# Substitutions in an antibody Fv directed at an ABM domain-containing protein

An arginine projecting from a loop was the most distinctive residue of the site on the target, an ABM domain-containing protein. In the starting model it met the antibody's light chain, while the heavy chain lay along a neighbouring alanine-rich helix. Every structure and binding outcome described here was computed, and none was measured.

Target sequence: MEEHFVWVTTRRIRPGTLEDFEKAWRPAIRPQGMHRALAYWSEDGQEITGVSFWDSKEACESWRASEPEAQRRAAMAPYIVEERDGFYRGRELVIPGGSPG

Starting design: VH: QVQLVQSGAEVKKPGSSVKVSCKASGYTSPFAEYSWVRQAPGQGLEWIGGIAVLFDITNYNAKFQGRVTITVDKSTTTAYMELSSLRSEDTAVYFCARIDYYTGKRGMDVWGQGTTVTVSS VL: DIQMTQSPSSLSASVGDRVTITCKASQSIYDLLAWYQQKPGKAPKFLIYAASKRASGVPDRFSGSGSGTDFTLTISSLQPEDFATYFCQQDYWFRHTFGQGTKLEIK

Backbone model:
């Protein structure tokens, strides 16, 4: 199973702003070296967790330093109350499960 | 470097309207917010409202809701604040100020020179 | 709306003194607090953002601290040019509420 560099973000946003935040959240271009991205949000819509899988740490760091990401962060900033980052190594857990053939 | 230059002083009668302009020059950002803050003689700072430029999102102090309109002309980078149904207690210096979300320094980092609005019969 | 309450309303101090001004929010605003300095007849000047970070060109003697509801601005060694009114301002809900101000006067 292929291991990736994983960037996790958790953002608390201002109440009632999820729709507007989503407009700002979408990257203008697909990040180079990003393998996969997932987003979760809390039941009240105020906490959003993003998980992105990267071909390498260098690819993630290069994107995080890029102008498109700087503009994306600037677009999200008005809605963000609190933000945390985490960095990991990880892989997709494939759980064997089958329908009988 | 950004500078904010406001329109000149105004003398108004009760019941009329005033529209103050705030032109941004130098470096400007679509990730900016332009806020309006007033200060009555001898008083503190009172936030009136603001506009976040990227998506034209306006927010107003509830005290002014219904008689203030804030807009921005993106082609000239000029913010406007219009206050209607003027009363004598609206006599104040009106400041525009910028928040630039691109820098991540969340605060009103550039202020205009202020526009004195006097409301009297 | 979030109410911002400053203490004290006014303060007399001597050059060289350590001065502390407090600001209390009516509910948590995390670290979304800024401080401004205003001299008579002038527009406010940006001092501190994110509760503790100095704006460009602000001398090291100015420092901010706090999170949640309780915040402080400290001037470690008061200078003659620091006479001014100081305002805190919250940025939590797009509605930028200012404290009522603290006037700092020389003794």
């Amino acid at each position: 199973m292929e291991e990736h560099f994983v960037w996790v973000t958790t953002r608390r946003i201002r109440p009632g702003t999820l729709e507007d935040f989503e407009k700002a959240w979408r990257p203008a271009i697909r990040p180079q070296g990003m393998h996969r991205a997932l987003a979760y949000w809390s039941e009240d819509g105020q906490e959003i967790t993003g998980v992105s899988f990267w071909d390498s740490k260098e690819a993630c760091e290069s994107w995080r330093a890029s102008e498109p990401e700087a503009q994306r962060r600037a677009a999200m900033a008005p809605y963000i109350v609190e933000e945390r980052d985490g960095f990991y190594r990880g892989r997709e857990l494939v759980i064997p499960g089958g329908s009988p053939g | 470097q950004v500078q904010l230059v406001q329109s000149g002083a105004e003398v108004k009668k009760p019941g009329s309207s005033v529209k103050v302009s705030c032109k941004a020059s130098g470096y400007t950002s679509p990730f900016a917010e332009y806020s309006w803050v007033r200060q009555a003689p001898g008083q503190g700072l009172e936030w009136i409202g603001g506009i976040a430029v990227l998506f034209d999102i306006t927010n107003y102090n509830a005290k002014f809701q219904g008689r203030v309109t804030i807009t921005v002309d993106k082609s000239t980078t000029t913010a406007y604040m219009e206050l209607s149904s003027l009363r004598s207690e609206d006599t104040a210096v009106y400041f525009c100020a910028r928040i630039d979300y691109y820098t991540g320094k969340r605060g009103m980092d550039v202020w205009g020179q202020g526009t004195t609005v006097t409301v009297s019969s | 709306d979030i109410q911002m309450t400053q203490s004290p309303s006014s303060l007399s101090a001597s050059v060289g003194d350590r001065v502390t001004i407090t600001c209390k929010a009516s509910q948590s605003i995390y670290d979304l607090l800024a401080w401004y300095q205003q001299k008579p007849g002038k527009a406010p000047k940006f001092l501190i953002y994110a509760a503790s970070k100095r704006a460009s060109g602000v001398p090291d003697r100015f420092s901010g601290s706090g999170s949640g509801t309780d915040f402080t601005l400290t001037i470690s060694s008061l200078q003659p040019e620091d006479f001014a009114t100081y305002f805190c301002q919250q940025d939590y809900w797009f509605r930028h509420t200012f404290g009522q101000g603290t006037k700092l006067e020389i003794k």

Residues were numbered sequentially along each chain, without an antibody numbering scheme. The prefixes H: and L: mark the binder's heavy and light chains, and unprefixed residues belong to the target. Each variant was made from the running best and compared with it.

## Glycine in place of H:Tyr102, phenylalanine in place of L:Tyr30

H:Tyr102, in CDR-H3, hydrogen-bonded to Glu67 and lay against Ala70, Gln71 and Ala74. L:Tyr30, in CDR-L1, covered Arg12, Val81 and Glu82. When glycine and phenylalanine replaced them, contact with the target was predicted to weaken. No reliable pose emerged. Losing an entire ring plausibly cost more than losing a hydroxyl, but the two effects were not separated.

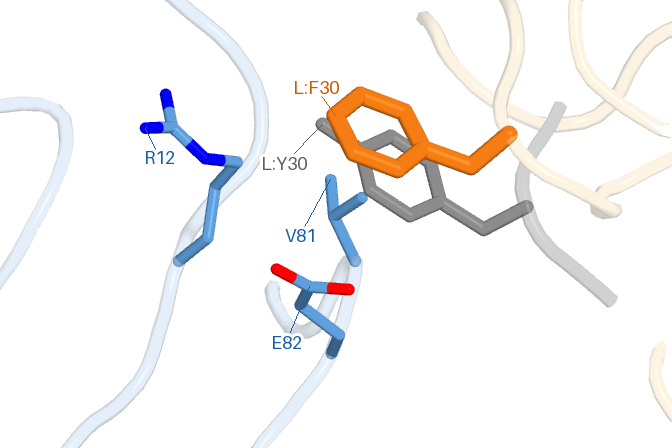
Phenylalanine in place of L:Tyr30 beside Arg12, Val81 and Glu82, with the old side chain gray, the new one orange and target residues blue. The close-ups each come from a single predicted structure, whose polar contacts are dashed; the text goes by what most predictions agree on, which may be fewer bonds.

## Tyrosine in place of H:Phe31, leucine in place of H:Tyr102

H:Phe31, in CDR-H1, rested on Gln71, Ala74 and Ala75, sharing the helix with H:Tyr102. With tyrosine and leucine in their places, predicted affinity diminished versus the running best. The binder could not be placed with confidence. Leucine cannot hydrogen-bond to Glu67 through its side chain, which may have contributed.

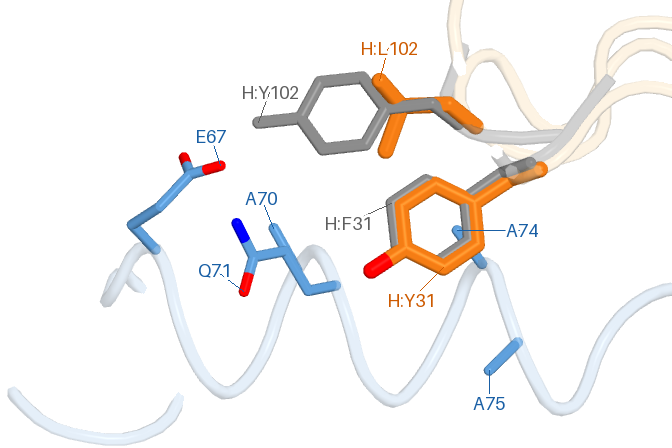
Tyrosine in place of H:Phe31 and leucine in place of H:Tyr102, with Glu67, Gln71 and Ala74.

## Phenylalanine in place of H:Arg106, glutamate in place of L:Tyr30

H:Arg106, in CDR-H3, hydrogen-bonded to the backbone of Ala77 and Ile80, close to the like charge of Arg14, while L:Tyr30 lay across the target's strands. If given both substitutions, the binder was expected to bind less strongly. Its pose was uncertain, though a carboxylate near Val81 and Glu82 could have been unfavourable.

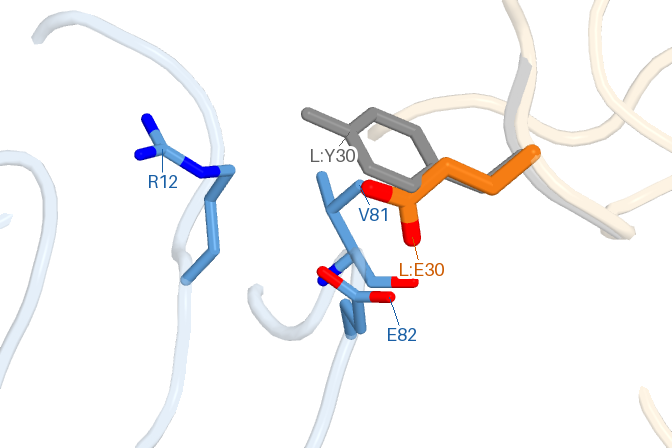
Glutamate in place of L:Tyr30, overlaid on the earlier pose, with Arg12, Val81 and Glu82.

## Proline in place of H:Tyr102

This substitution removed only the tyrosine that spanned the helix from Glu67 to Ala74. When proline was introduced, modelled binding weakened, and no dependable complex resulted. Proline lacks tyrosine's reach and hydroxyl and also restricts the backbone, so either lost contacts or a distorted loop could have been responsible.

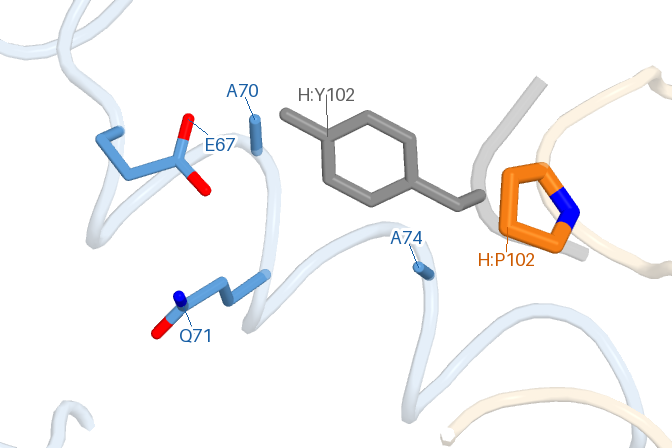
Proline in place of H:Tyr102, with Glu67, Ala70, Gln71 and Ala74.

## Tryptophan in place of L:Asp91

L:Asp91, in CDR-L3, held Arg14 through a salt bridge and a backbone hydrogen bond. With tryptophan there, computed affinity fell below that of the running best. The new contacts could not be established, but a bulky neutral ring probably suited the space beside Arg14 less well than a small carboxylate.

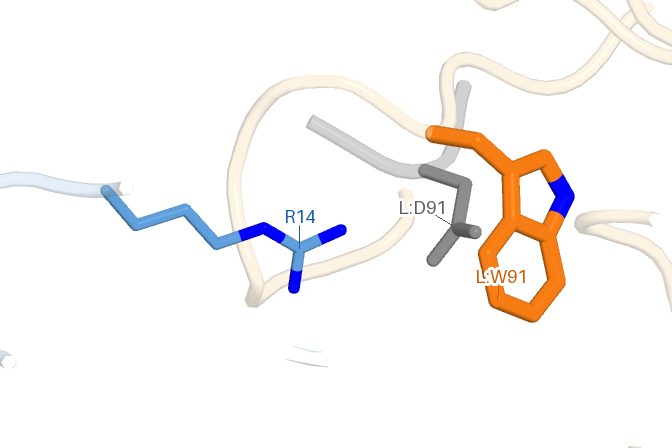
Tryptophan in place of L:Asp91, overlaid on the earlier pose, with Arg14.

## Phenylalanine in place of H:Arg106, threonine in place of L:Trp93

H:Arg106 bonded to the target backbone, and L:Trp93, in CDR-L3, leaned on Pro15. If altered at both positions, the binder was predicted to hold the target less strongly. No trustworthy pose was obtained. Aromatic rings pack well against proline, so threonine may have sacrificed a useful contact, although phenylalanine could also have fitted poorly.

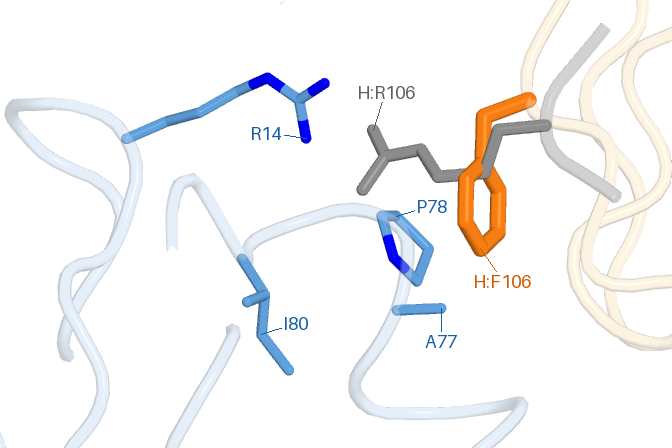
Phenylalanine in place of H:Arg106, with Arg14, Ala77, Pro78 and Ile80.

## Threonine in place of L:Tyr92

L:Tyr92, in CDR-L3, made a backbone hydrogen bond to Arg14 and lay against Val81. When threonine replaced it, the interaction was predicted to weaken, and the binding geometry was left unresolved. A short, branched side chain presumably could not cover Val81 as the ring had.

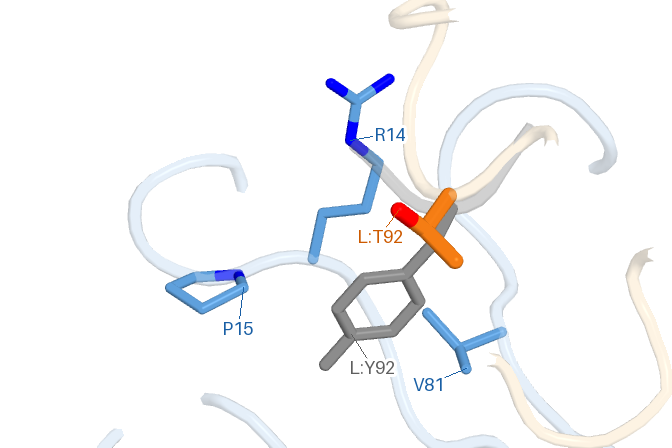
Threonine in place of L:Tyr92, with Arg14, Pro15 and Val81.

## Isoleucine in place of H:Phe31, tryptophan in place of L:Phe94

H:Phe31 sat on the helix, while L:Phe94, in CDR-L3, touched Arg14, Pro78 and Tyr79. The paired substitutions left predicted affinity lower than in the running best. No convincing pose was found. Both positions stayed hydrophobic, which suggested that shape mattered at one or both.

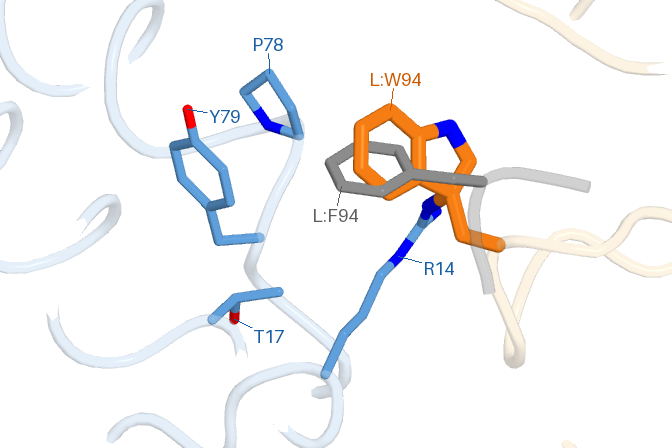
Tryptophan in place of L:Phe94, with Arg14, Thr17, Pro78 and Tyr79.

## Asparagine in place of H:Ala52

H:Ala52, in CDR-H2, had no consistent contact with the target. If it became asparagine, the binder was expected to bind more strongly, and this variant became the running best. H:Asn52 only grazed Pro78, while L:Phe94 gained contact with Thr17 and H:Ile57 eased away from Tyr79. A small resettling of the interface was possible, but these contacts did not clearly explain the gain.

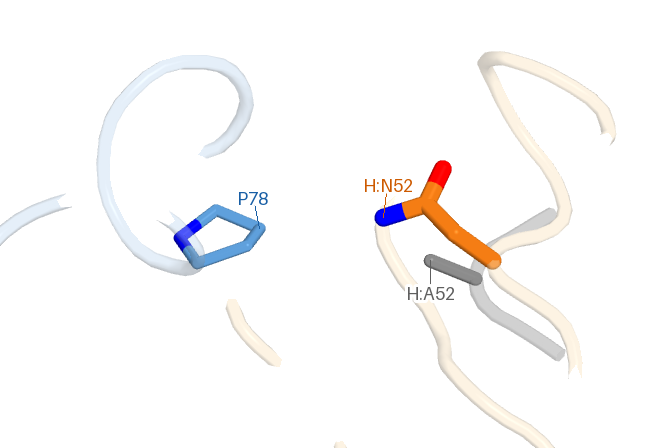
Asparagine in place of H:Ala52, with Pro78.

## Methionine in place of H:Arg106

The arginine supplied hydrogen bonds to Ala77 and Ile80 but put a positive charge near Arg14. When methionine was substituted, predicted binding persisted essentially unchanged, and the running best kept its arginine. H:Met106 nestled against Ala77. Nonpolar contact and relief from repulsion may have offset the lost bonds.

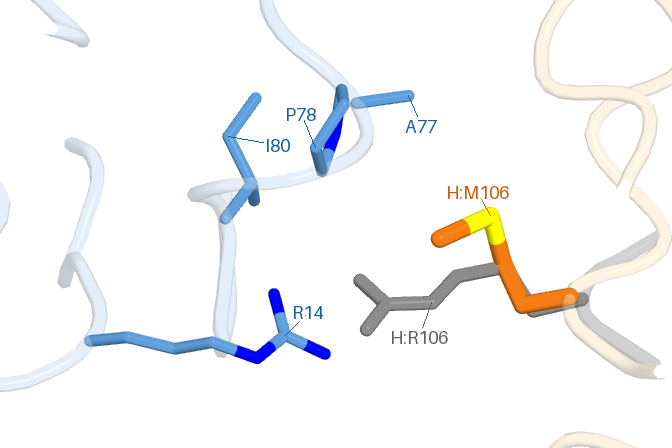
Methionine in place of H:Arg106, with Arg14, Ala77, Pro78 and Ile80.

## Tyrosine in place of H:Phe31

This substitution added a hydroxyl to the ring covering Gln71, Ala74 and Ala75. Computed affinity was retained at about the level of the running best, and the change was not carried forward. Tyrosine touched the same residues, suggesting that the ring did the work and the hydroxyl added little.

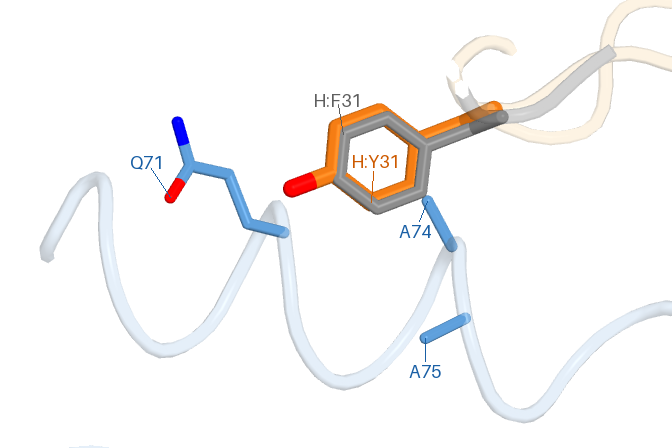
Tyrosine in place of H:Phe31, with Gln71, Ala74 and Ala75.

## Tryptophan in place of H:Phe55, phenylalanine in place of H:Tyr102

H:Phe55, in CDR-H2, now lay against Ala24 and Tyr79, and H:Tyr102 still bonded to Glu67. If both were replaced, the binder was predicted to bind far less strongly. No reliable pose remained. Loss of the hydroxyl that reached Glu67, crowding by tryptophan, or both could have accounted for this.

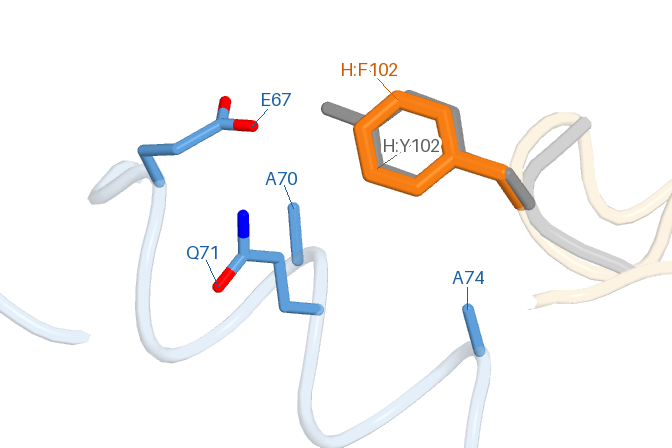
Phenylalanine in place of H:Tyr102, with Glu67, Ala70, Gln71 and Ala74.

## Tyrosine in place of H:Phe31, methionine in place of L:Tyr30

H:Phe31 contacted the helix, and L:Tyr30 contacted Arg12, Val81 and Glu82. When these substitutions were combined, modelled binding weakened sharply, with no well-defined pose. Because H:Tyr31 alone had been tolerated, methionine was the likelier cause, perhaps because a flexible chain covered the strands less well than a flat ring.

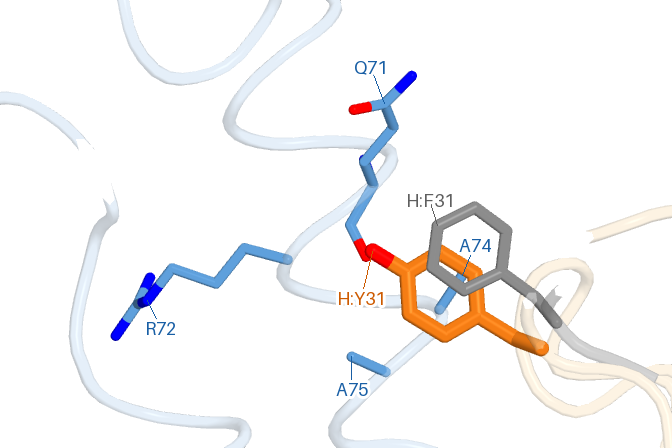
Tyrosine in place of H:Phe31, overlaid on the earlier pose, with Gln71, Arg72, Ala74 and Ala75.

## Lysine in place of H:Ile57

H:Ile57, in CDR-H2, made only glancing contact with Asp20 and Tyr79. With lysine there, predicted affinity improved over the running best, and the substitution was kept alongside H:Asn52. H:Lys57 formed a salt bridge with Asp20. The gain probably came from giving that carboxylate an oppositely charged partner instead of a marginal hydrophobic neighbour.

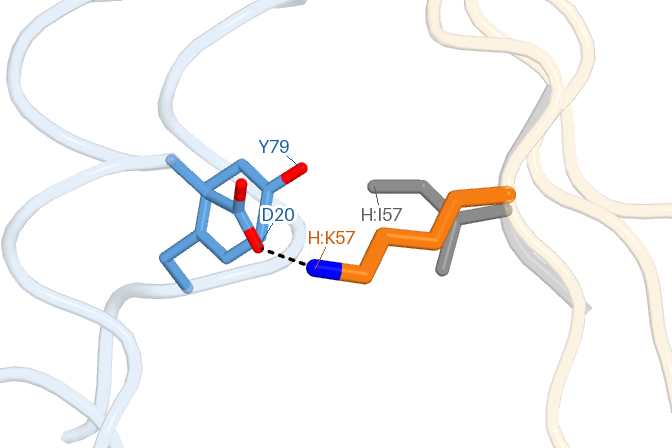
Lysine in place of H:Ile57, with Asp20 and Tyr79.

## Threonine in place of H:Phe55, phenylalanine in place of L:His96

H:Phe55 rested on Ala24 and Tyr79, while L:His96, in CDR-L3, just brushed Arg14. If changed at both sites, the binder was expected to bind more strongly, and both substitutions entered the running best. H:Thr55 scarcely reached Tyr79, and L:Phe96 only skimmed Arg14. L:Asp91 lost its salt bridge to Arg14, and L:Phe94 its contact with Thr17. These contacts did not explain the improvement, and neither substitution could be credited alone.

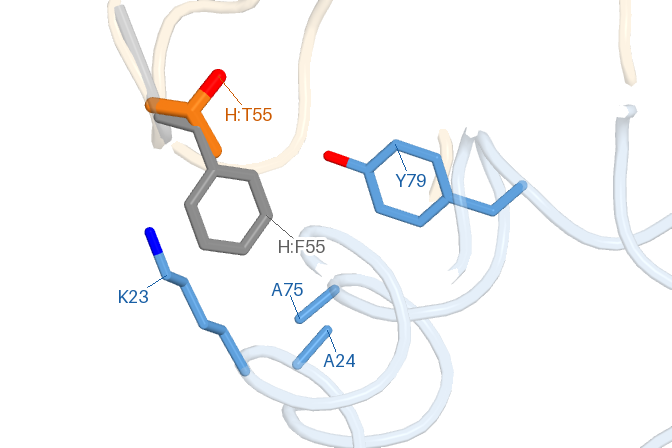
Threonine in place of H:Phe55, with Lys23, Ala24, Ala75 and Tyr79.

## Leucine in place of H:Phe31, tryptophan in place of L:Asp91

H:Phe31 still covered Gln71, Ala74 and Ala75, and L:Asp91 retained its backbone bond to Arg14. With leucine and tryptophan, computed affinity dropped far below that of the running best. The complex could not be modelled confidently. This tryptophan had already been unfavourable alone, and with no salt bridge left to lose, its bulk seemed a likely problem. Leucine's share remained unknown.

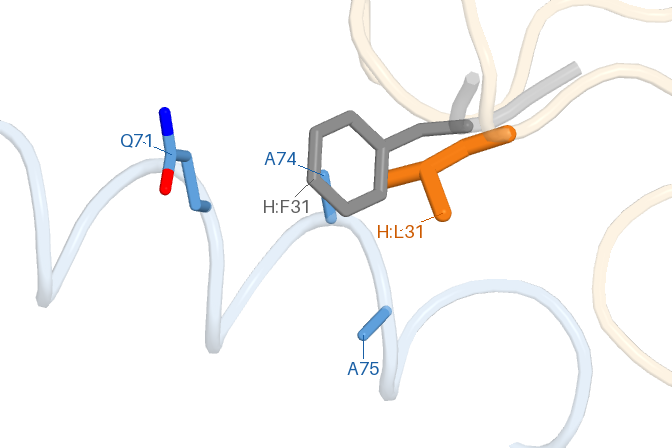
Leucine in place of H:Phe31, with Gln71, Ala74 and Ala75.

## Leucine in place of H:Tyr102, asparagine in place of H:Arg106

H:Tyr102 hydrogen-bonded to Glu67, and H:Arg106 to the backbone of Ala77 and Ile80. When both were substituted, contact with the target was predicted to weaken greatly. H:Leu102 met Gln71 and Ala74, H:Asn106 hardly reached Ala77, and L:Asp91 regained its salt bridge with Arg14. That bridge apparently could not compensate for hydrogen bonds lost at both ends of the helix.

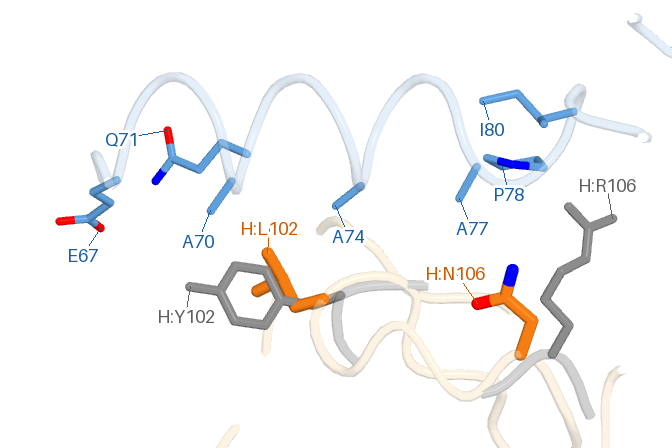
Leucine in place of H:Tyr102 and asparagine in place of H:Arg106, with Glu67, Ala74, Ala77 and Ile80.

## Proline in place of H:Tyr102, arginine in place of L:Leu32

H:Tyr102 engaged Glu67, Ala70 and Ala74, while L:Leu32, in CDR-L1, touched Val81. If it carried both substitutions, the binder was expected to bind much less strongly. H:Pro102 kept only a faint contact with Ala74, whereas L:Arg32 still lay against Val81, and L:Tyr30 gained a hydrogen bond to Arg12. The lost helix contacts seemed the likelier cause, consistent with proline's effect alone, though arginine may have contributed.

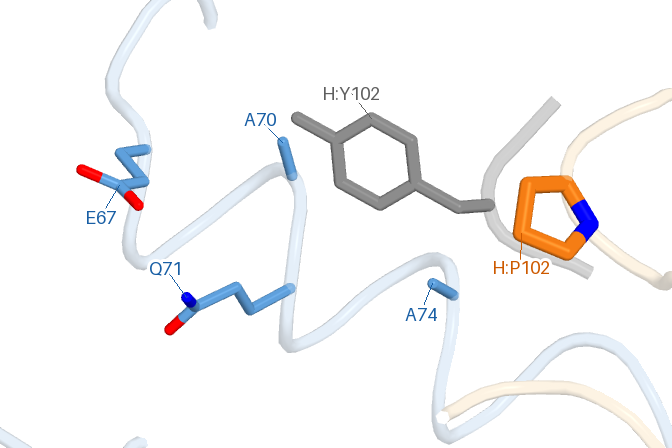
Proline in place of H:Tyr102, with Glu67, Ala70, Gln71 and Ala74.

## The final design and the preferences of the site

The best design overall carried asparagine in place of H:Ala52, threonine in place of H:Phe55, lysine in place of H:Ile57 and phenylalanine in place of L:His96. Its predicted binding was far better than that of the starting design, although its interface was modelled with only moderate confidence.

Final design: VH: QVQLVQSGAEVKKPGSSVKVSCKASGYTSPFAEYSWVRQAPGQGLEWIGGINVLTDKTNYNAKFQGRVTITVDKSTTTAYMELSSLRSEDTAVYFCARIDYYTGKRGMDVWGQGTTVTVSS VL: DIQMTQSPSSLSASVGDRVTITCKASQSIYDLLAWYQQKPGKAPKFLIYAASKRASGVPDRFSGSGSGTDFTLTISSLQPEDFATYFCQQDYWFRFTFGQGTKLEIK

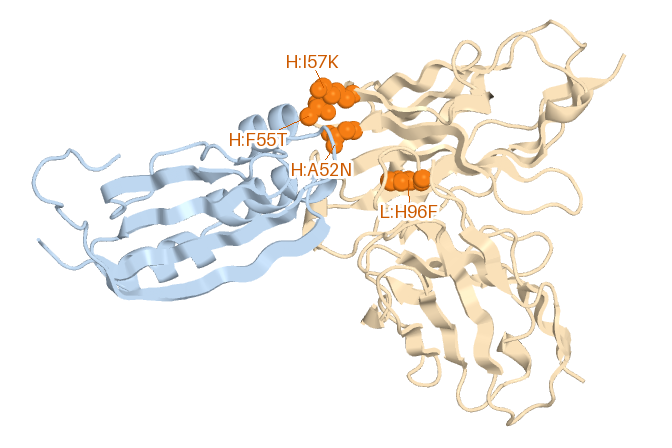
The whole final complex, with the target pale blue, the binder pale orange and side chains that differ from the start as orange spheres.

The predictions favoured aromatic rings along the alanine-rich helix. H:Tyr102 combined packing with a hydrogen bond to Glu67, and every variant lacking it fared worse, though only proline was tested alone. H:Phe31 could give way to tyrosine, while H:Leu54 on Ala75 and H:Tyr101 on Ala77 and Pro78 were never varied. Near the helix end, H:Arg106 and the similarly long methionine served about equally.

On the target's loop and strands, the models favoured L:Tyr30, L:Leu32 and L:Tyr92 around Val81, L:Trp93 on Pro15, and backbone hydrogen bonds from L:Asp91 and L:Tyr92 to Arg14. A salt bridge to Arg14 appeared dispensable, whereas a positive partner for Asp20, supplied by H:Lys57, gave the most readily explained gain. H:Asn52, and H:Thr55 together with L:Phe96, were also preferred, for less evident reasons.

The predictions argued against proline in place of H:Tyr102, tryptophan in place of L:Asp91 and threonine in place of L:Tyr92. Less directly, from paired substitutions, they also disfavoured giving up the rings of L:Tyr30 and H:Phe31.